# Substitutions in a minibinder against the chaperone NapD

The target is the chaperone NapD from Alphaproteobacteria.

Target sequence: MLNICGCLVHTMPEMTDSVIAAINEIEGGEVHAQEDGRIVVTVEDTETQRASEQIMDMHQIPGVLTVTLTYHHFEEMGASAPNLDQPTH

Starting binder sequence: SMSRKEKIKELIEQMEKVAEKEEEFSKKVPKLDGDTADEMLEKFRQINRKAAEKWFKKRKEGEDSVEVLLEVMKEADEDLDELLEEVERRLQ

Folding the sequences together gives this model.
Amino acid sequence: MLNICGCLVHTMPEMTDSVIAAINEIEGGEVHAQEDGRIVVTVEDTETQRASEQIMDMHQIPGVLTVTLTYHHFEEMGASAPNLDQPTH
Amino acid sequence: SMSRKEKIKELIEQMEKVAEKEEEFSKKVPKLDGDTADEMLEKFRQINRKAAEKWFKKRKEGEDSVEVLLEVMKEADEDLDELLEEVERRLQ
Repeated sequence: MLNICGCLVHTMPEMTDSVIAAINEIEGGEVHAQEDGRIVVTVEDTETQRASEQIMDMHQIPGVLTVTLTYHHFEEMGASAPNLDQPTH
Repeated sequence: SMSRKEKIKELIEQMEKVAEKEEEFSKKVPKLDGDTADEMLEKFRQINRKAAEKWFKKRKEGEDSVEVLLEVMKEADEDLDELLEEVERRLQ
């Protein structure tokens, strides 16, 4: 089963390179583009980490101001309600 | 046609539009009666499923990720406009 989220990450512009490097350390994360402190990312489930956990990790990267989900697809396998919101707290 | 830099700017703008419309949807759905809300939520899930399925299919076919995302986000933007219009009709 495959879960994916498309994300727009806003960062302090001067920290773009370090934020991209940190996102590239996230196993299911892939950077597709960046412009002016905005980074286009997709996040997929891996065997060890759900996409939602990876999104929470992105919030913790120094320099990240916001992580905005633009689409998300979670295949249900009998689990409780799929989540339409980004991780918080 | 469009340069890659221009495509990236358009993609980011399109993603911002989609995110704003998804936020608008999330604020309006709680105002609907339960059966109507369930119906609109299912349509919202279908929009996201369609976007994800096109992403996976085209990426597996080797298409460029920026180009696929732009196409997917433009379609989602249009689909969300239709969904929000329906939500407004049902709120009246």

All structures here are predicted, and every verdict on binding is computed from them rather than measured.

## 1. L69P

Is the binder substitution L69P favourable or unfavourable for binding?

Strongly unfavourable, by prediction. In helix 3, L69 rests against target H32 and Y71. Proline holds neither, and binder S65 loses its hydrogen bond to H32. Lacking a backbone NH, proline may also distort the helix. The starting binder remains the parent sequence, the best design so far.

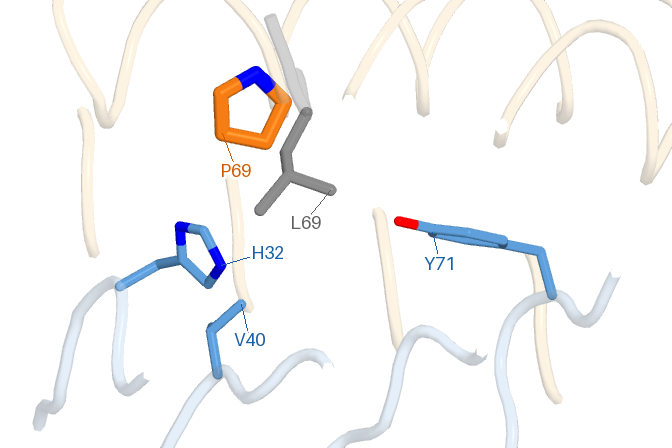
L69P, with the old side chain in gray, the new one in orange and target H32, V40 and Y71 in blue. Each close-up shows one of several predicted models, with close polar atoms joined by dashes; a bond that most other predictions lack is treated as absent in the text.

## 2. A76K

Is the A76K variant worth synthesizing if the goal is tighter binding?

Likely yes, as predicted binding improves. A76, in helix 3, has no stable target contact. Lysine hydrogen-bonds to the backbone of target T70 and lies against Y71, which binder A51 now also meets. The longer reach probably explains the gain. A76K joins the parent sequence.

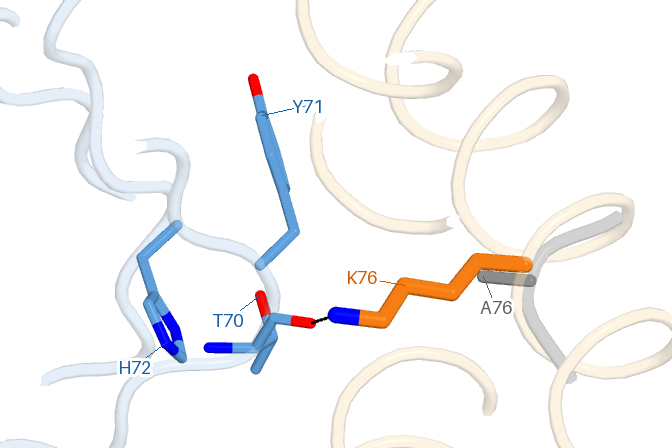
A76K beside target T70, Y71 and H72.

## 3. W55Y

If the binder carried W55Y, would binding get stronger?

No, it is predicted to weaken greatly. W55, in helix 2, nestles against target I4, H32 and T42. Tyrosine keeps I4 and T42 but trades packing against H32 for a hydrogen bond, apparently a poor replacement for the broad indole surface. W55 stays.

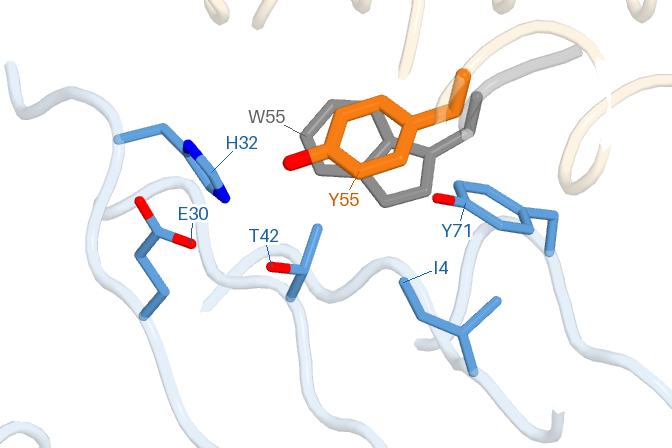
W55Y among target I4, H32 and T42.

## 4. E16D

Is E16D neutral as far as binding goes?

No, it is predicted to be highly detrimental. E16, in helix 1, forms a salt bridge with target R38 and leans on target L8. Aspartate, one methylene shorter, keeps the bridge but loses L8, suggesting that charge alone is insufficient. E16 is retained.

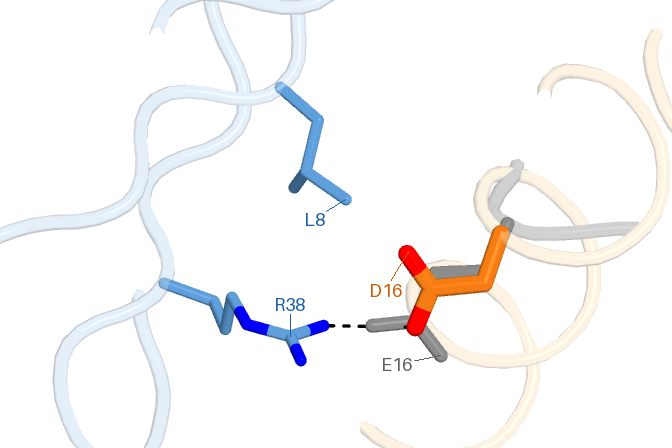
E16D beside target L8 and R38.

## 5. R49H

Does R49H compromise binding relative to the parent sequence?

Yes, modelled binding suffers severely. R49, in helix 2, contacts target H73 and pairs with target E75. Histidine stays against H73 and hydrogen-bonds to it, but loses the salt bridge. These contacts alone do not establish why the penalty is so large. R49 stays.

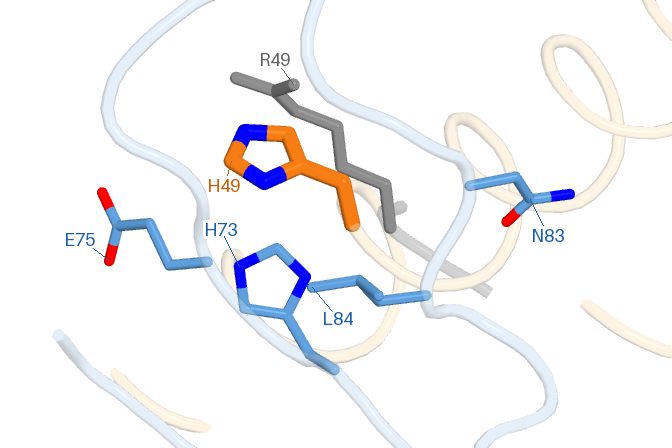
R49H near target H73 and E75.

## 6. W55Y and L69P

Are W55Y and L69P together favourable or unfavourable?

Very unfavourable, by prediction. In the parent sequence, these positions cover target I4, H32, T42 and Y71. The variant cannot be placed reliably on the target, so its contacts are unknown. Each substitution also fares badly alone, and neither is kept.

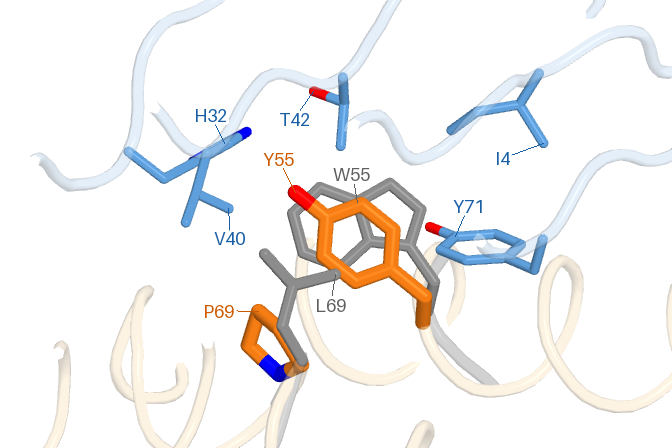
W55Y and L69P, with the variant laid onto the earlier design's pose, near target I4, H32, T42 and Y71.

## 7. M15A and W55F

Is a variant with M15A and W55F worth making for tighter binding?

No, it is expected to bind far worse. M15, in helix 1, sits against target L8, V40 and T70, whereas alanine only grazes L8 and T70. F55 keeps target I4 and T42 but exchanges H32 for Y71. The binder shifts, and its I12 loses target L8 and V40. Reduced hydrophobic bulk is a plausible cause, though the two effects cannot be separated. Both substitutions are dropped.

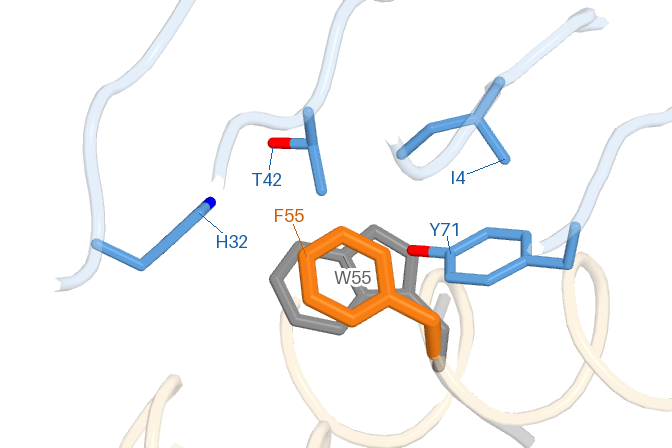
W55F among target I4, H32, T42 and Y71.

## 8. E16R

Would E16R strengthen binding?

No, predicted binding falls sharply. Arginine loses the salt bridge to target R38, which it probably repels, and only brushes target L8. Elsewhere, binder K76 loses its packing against target Y71, and a new salt bridge from binder K9 to target E35 evidently cannot compensate. E16 stays.

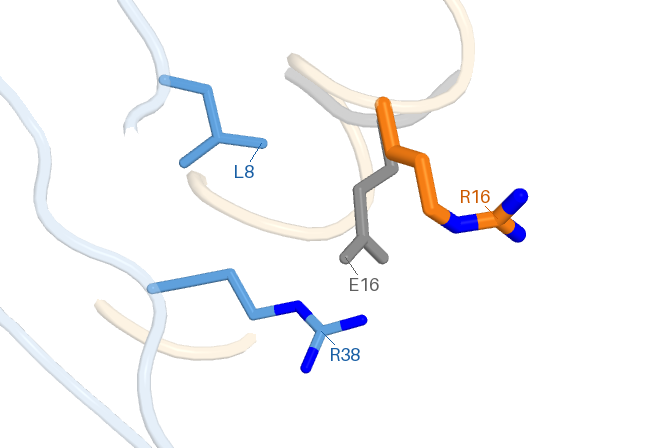
E16R beside target L8 and R38.

## 9. S65N and L69K

Is the combination of S65N and L69K neutral?

No, it is computed to be very detrimental. Both original helix 3 residues contact target H32, S65 with a hydrogen bond. The variant has no trustworthy placement from which to read new contacts. Burying a charge or crowding H32 could be costly, but neither substitution is isolated. The parent sequence stands.

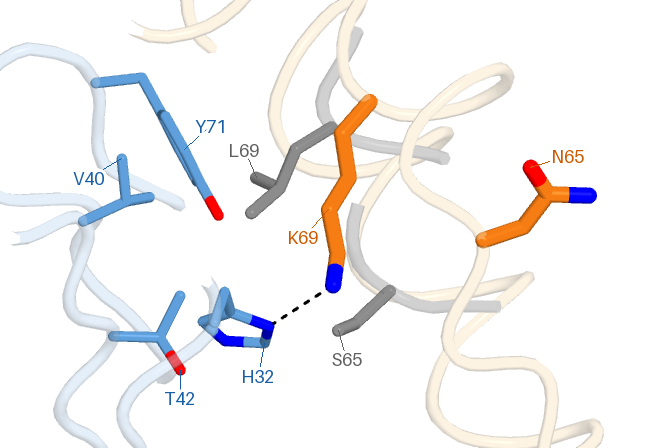
S65N and L69K near target H32, V40, T42 and Y71.

## 10. R45L

Does R45L compromise binding?

No, it roughly matches the parent sequence in the prediction. R45, in helix 2, only skims target H73, and leucine just reaches target P82. Neither seems to contribute much at this edge of the interface. R45L is not adopted.

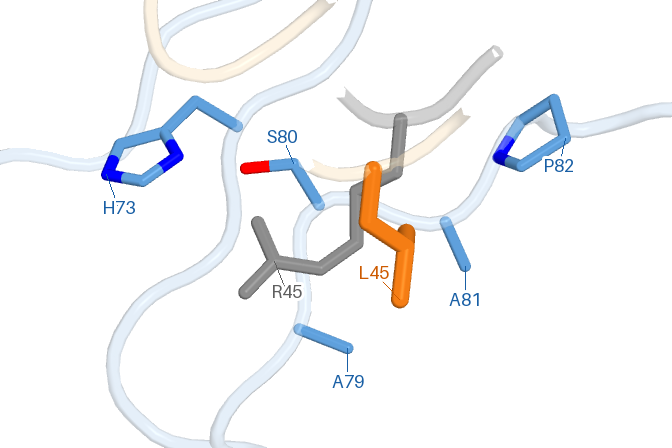
R45L near target H73 and P82.

## 11. W55M

Is W55M favourable or unfavourable for binding?

It is predicted to be strongly unfavourable. Methionine gives up target I4, H32 and T42 and settles against Y71, while binder R59 gains a salt bridge to target E44. A slim, flexible chain apparently cannot fill the space that tryptophan covers. W55 remains.

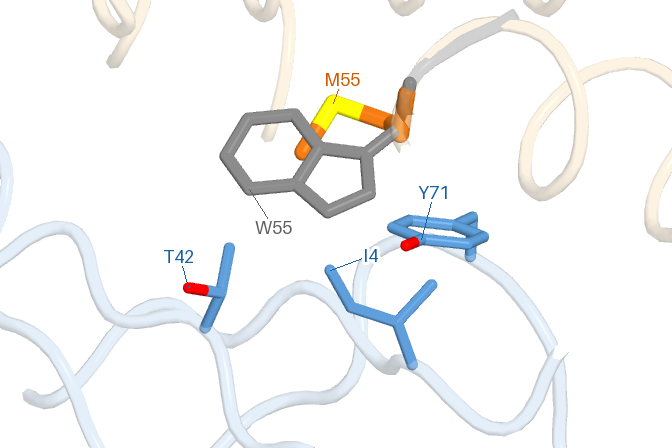
W55M, with the old binder laid onto the new pose, near target I4, T42 and Y71.

## 12. M15Q

Is M15Q worth synthesizing for tighter binding?

No, its predicted binding is much poorer. Glutamine keeps target V40 and T70 but loses L8, and binder K76 no longer packs against target Y71. Although similar to methionine in length, it has a polar amide that probably suits this hydrophobic patch badly. M15 stays.

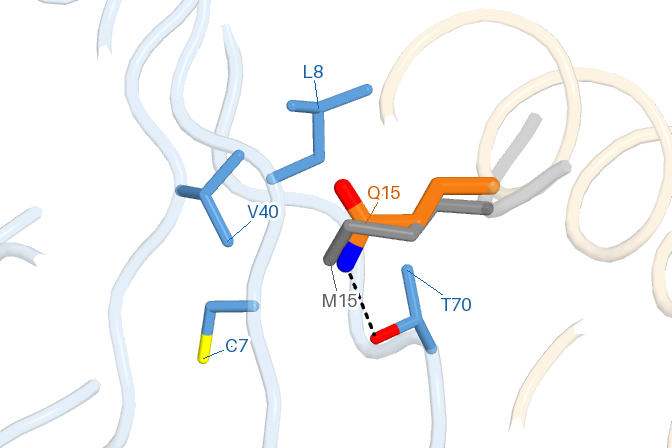
M15Q among target C7, L8, V40 and T70.

## 13. Q46E and R49K

If the binder carried Q46E and R49K, would binding get stronger?

No, it is expected to stay about the same. Position 46, in helix 2, has no lasting target contact with either side chain. K49 retains target H73 but loses the salt bridge to E75. Unless Q46E compensates, that bridge seems dispensable, so its loss is unlikely to explain R49H. Neither substitution is carried forward.

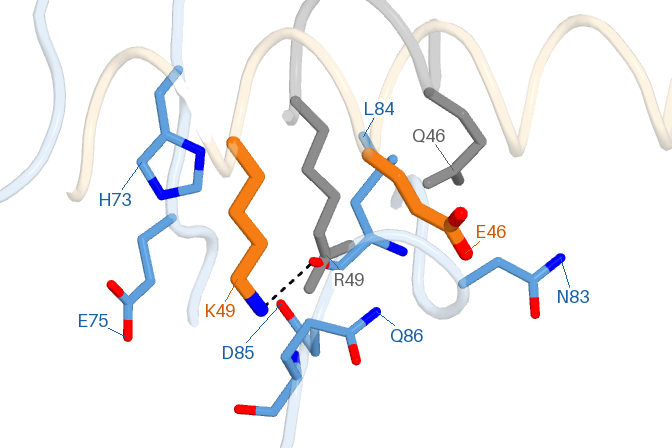
Q46E and R49K near target H73 and E75.

## 14. E16I

Is E16I a neutral change for binding?

No, it is predicted to be detrimental. Isoleucine preserves packing against target L8 but cannot pair with R38. The penalty is smaller than for aspartate or arginine, which both lose that packing, suggesting that nonpolar contact matters alongside charge. Glutamate supplies both and stays.

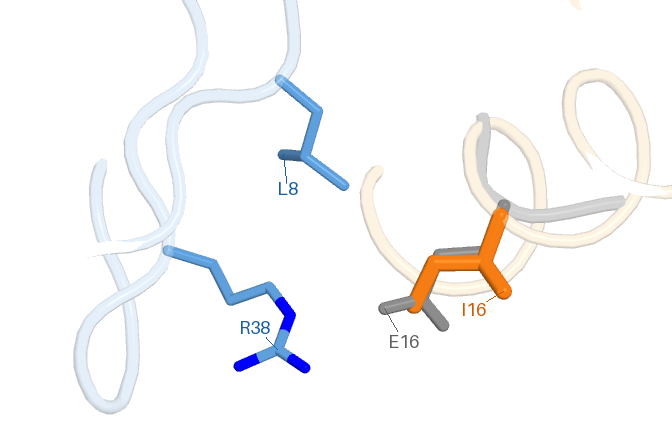
E16I beside target L8 and R38.

## 15. E22G and R45E

Do E22G and R45E together compromise binding?

No, they improve predicted binding. E22, in helix 1, lightly brushes target L69, T70 and Y71, while glycine makes no persistent contact. Position 45 trades a faint touch on target H73 for one on F74. These marginal contacts do not explain the gain, and neither substitution can be credited alone. Both enter the parent sequence.

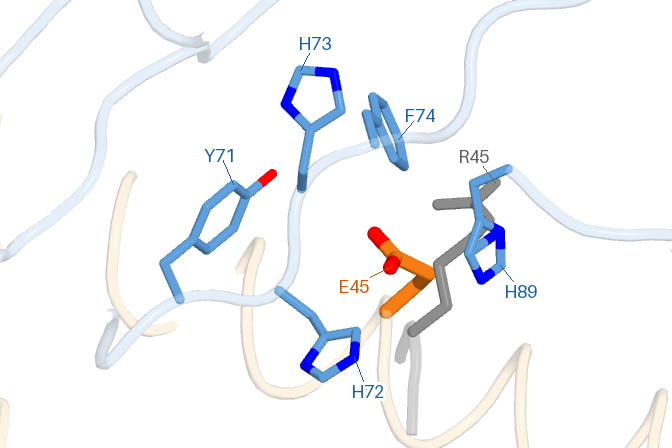
R45E near target H72, H73 and F74.

## 16. I12F

Is I12F favourable or unfavourable for binding?

Highly unfavourable, by prediction. I12, in helix 1, fits against target L8, R38 and V40. Phenylalanine keeps these and adds A33, Q34, E35 and I39, while binder K9 loses target E35. The ring may crowd an already filled site, so touching more residues need not mean fitting better. I12 stays.

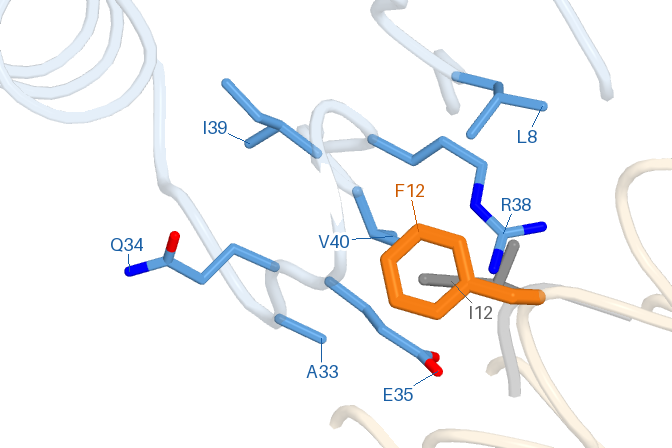
I12F among target L8, A33, Q34, E35, R38, I39 and V40.

## What NapD wants from a binder

The best design carries E22G, R45E and A76K, and its predicted binding is far better than that of the starting binder.

Final sequence: SMSRKEKIKELIEQMEKVAEKGEEFSKKVPKLDGDTADEMLEKFEQINRKAAEKWFKKRKEGEDSVEVLLEVMKEKDEDLDELLEEVERRLQ

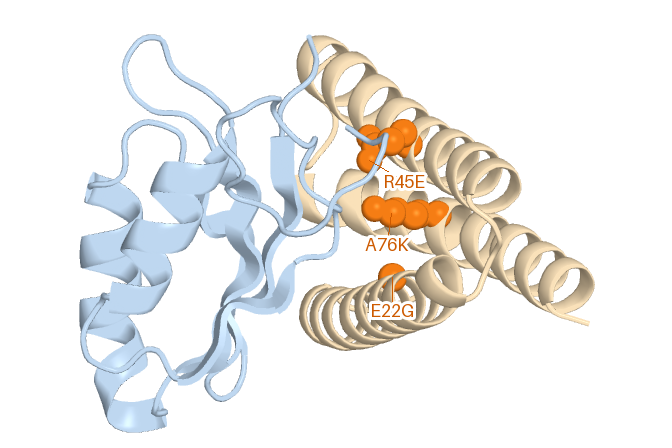
The final complex, with the target in pale blue, the binder in pale orange and the substitutions E22G, R45E and A76K as orange spheres.

The predictions favour closely fitted hydrophobic side chains against the target's strands. On helix 1, these are the branched I12 and flexible M15, around target L8, V40 and T70. Beside them, E16 offers both the length to reach target L8 and the charge to pair with R38.

On helix 2, they favour the broad ring of W55 across target I4, H32 and T42. Helix 3 meets the same H32 with the small, polar S65 and aliphatic L69, and K76 reaches the backbone of target T70. Binder positions 22, 45 and 46 appear more tolerant, with G22 and E45 favoured as a pair. Position 49 accepts lysine, at least alongside Q46E, but fares poorly with histidine.

The predictions argue against proline at binder position 69, the N65 and K69 pairing, smaller replacements for W55, a polar residue at 15, an aromatic ring at 12, and any loss of reach or negative charge at 16.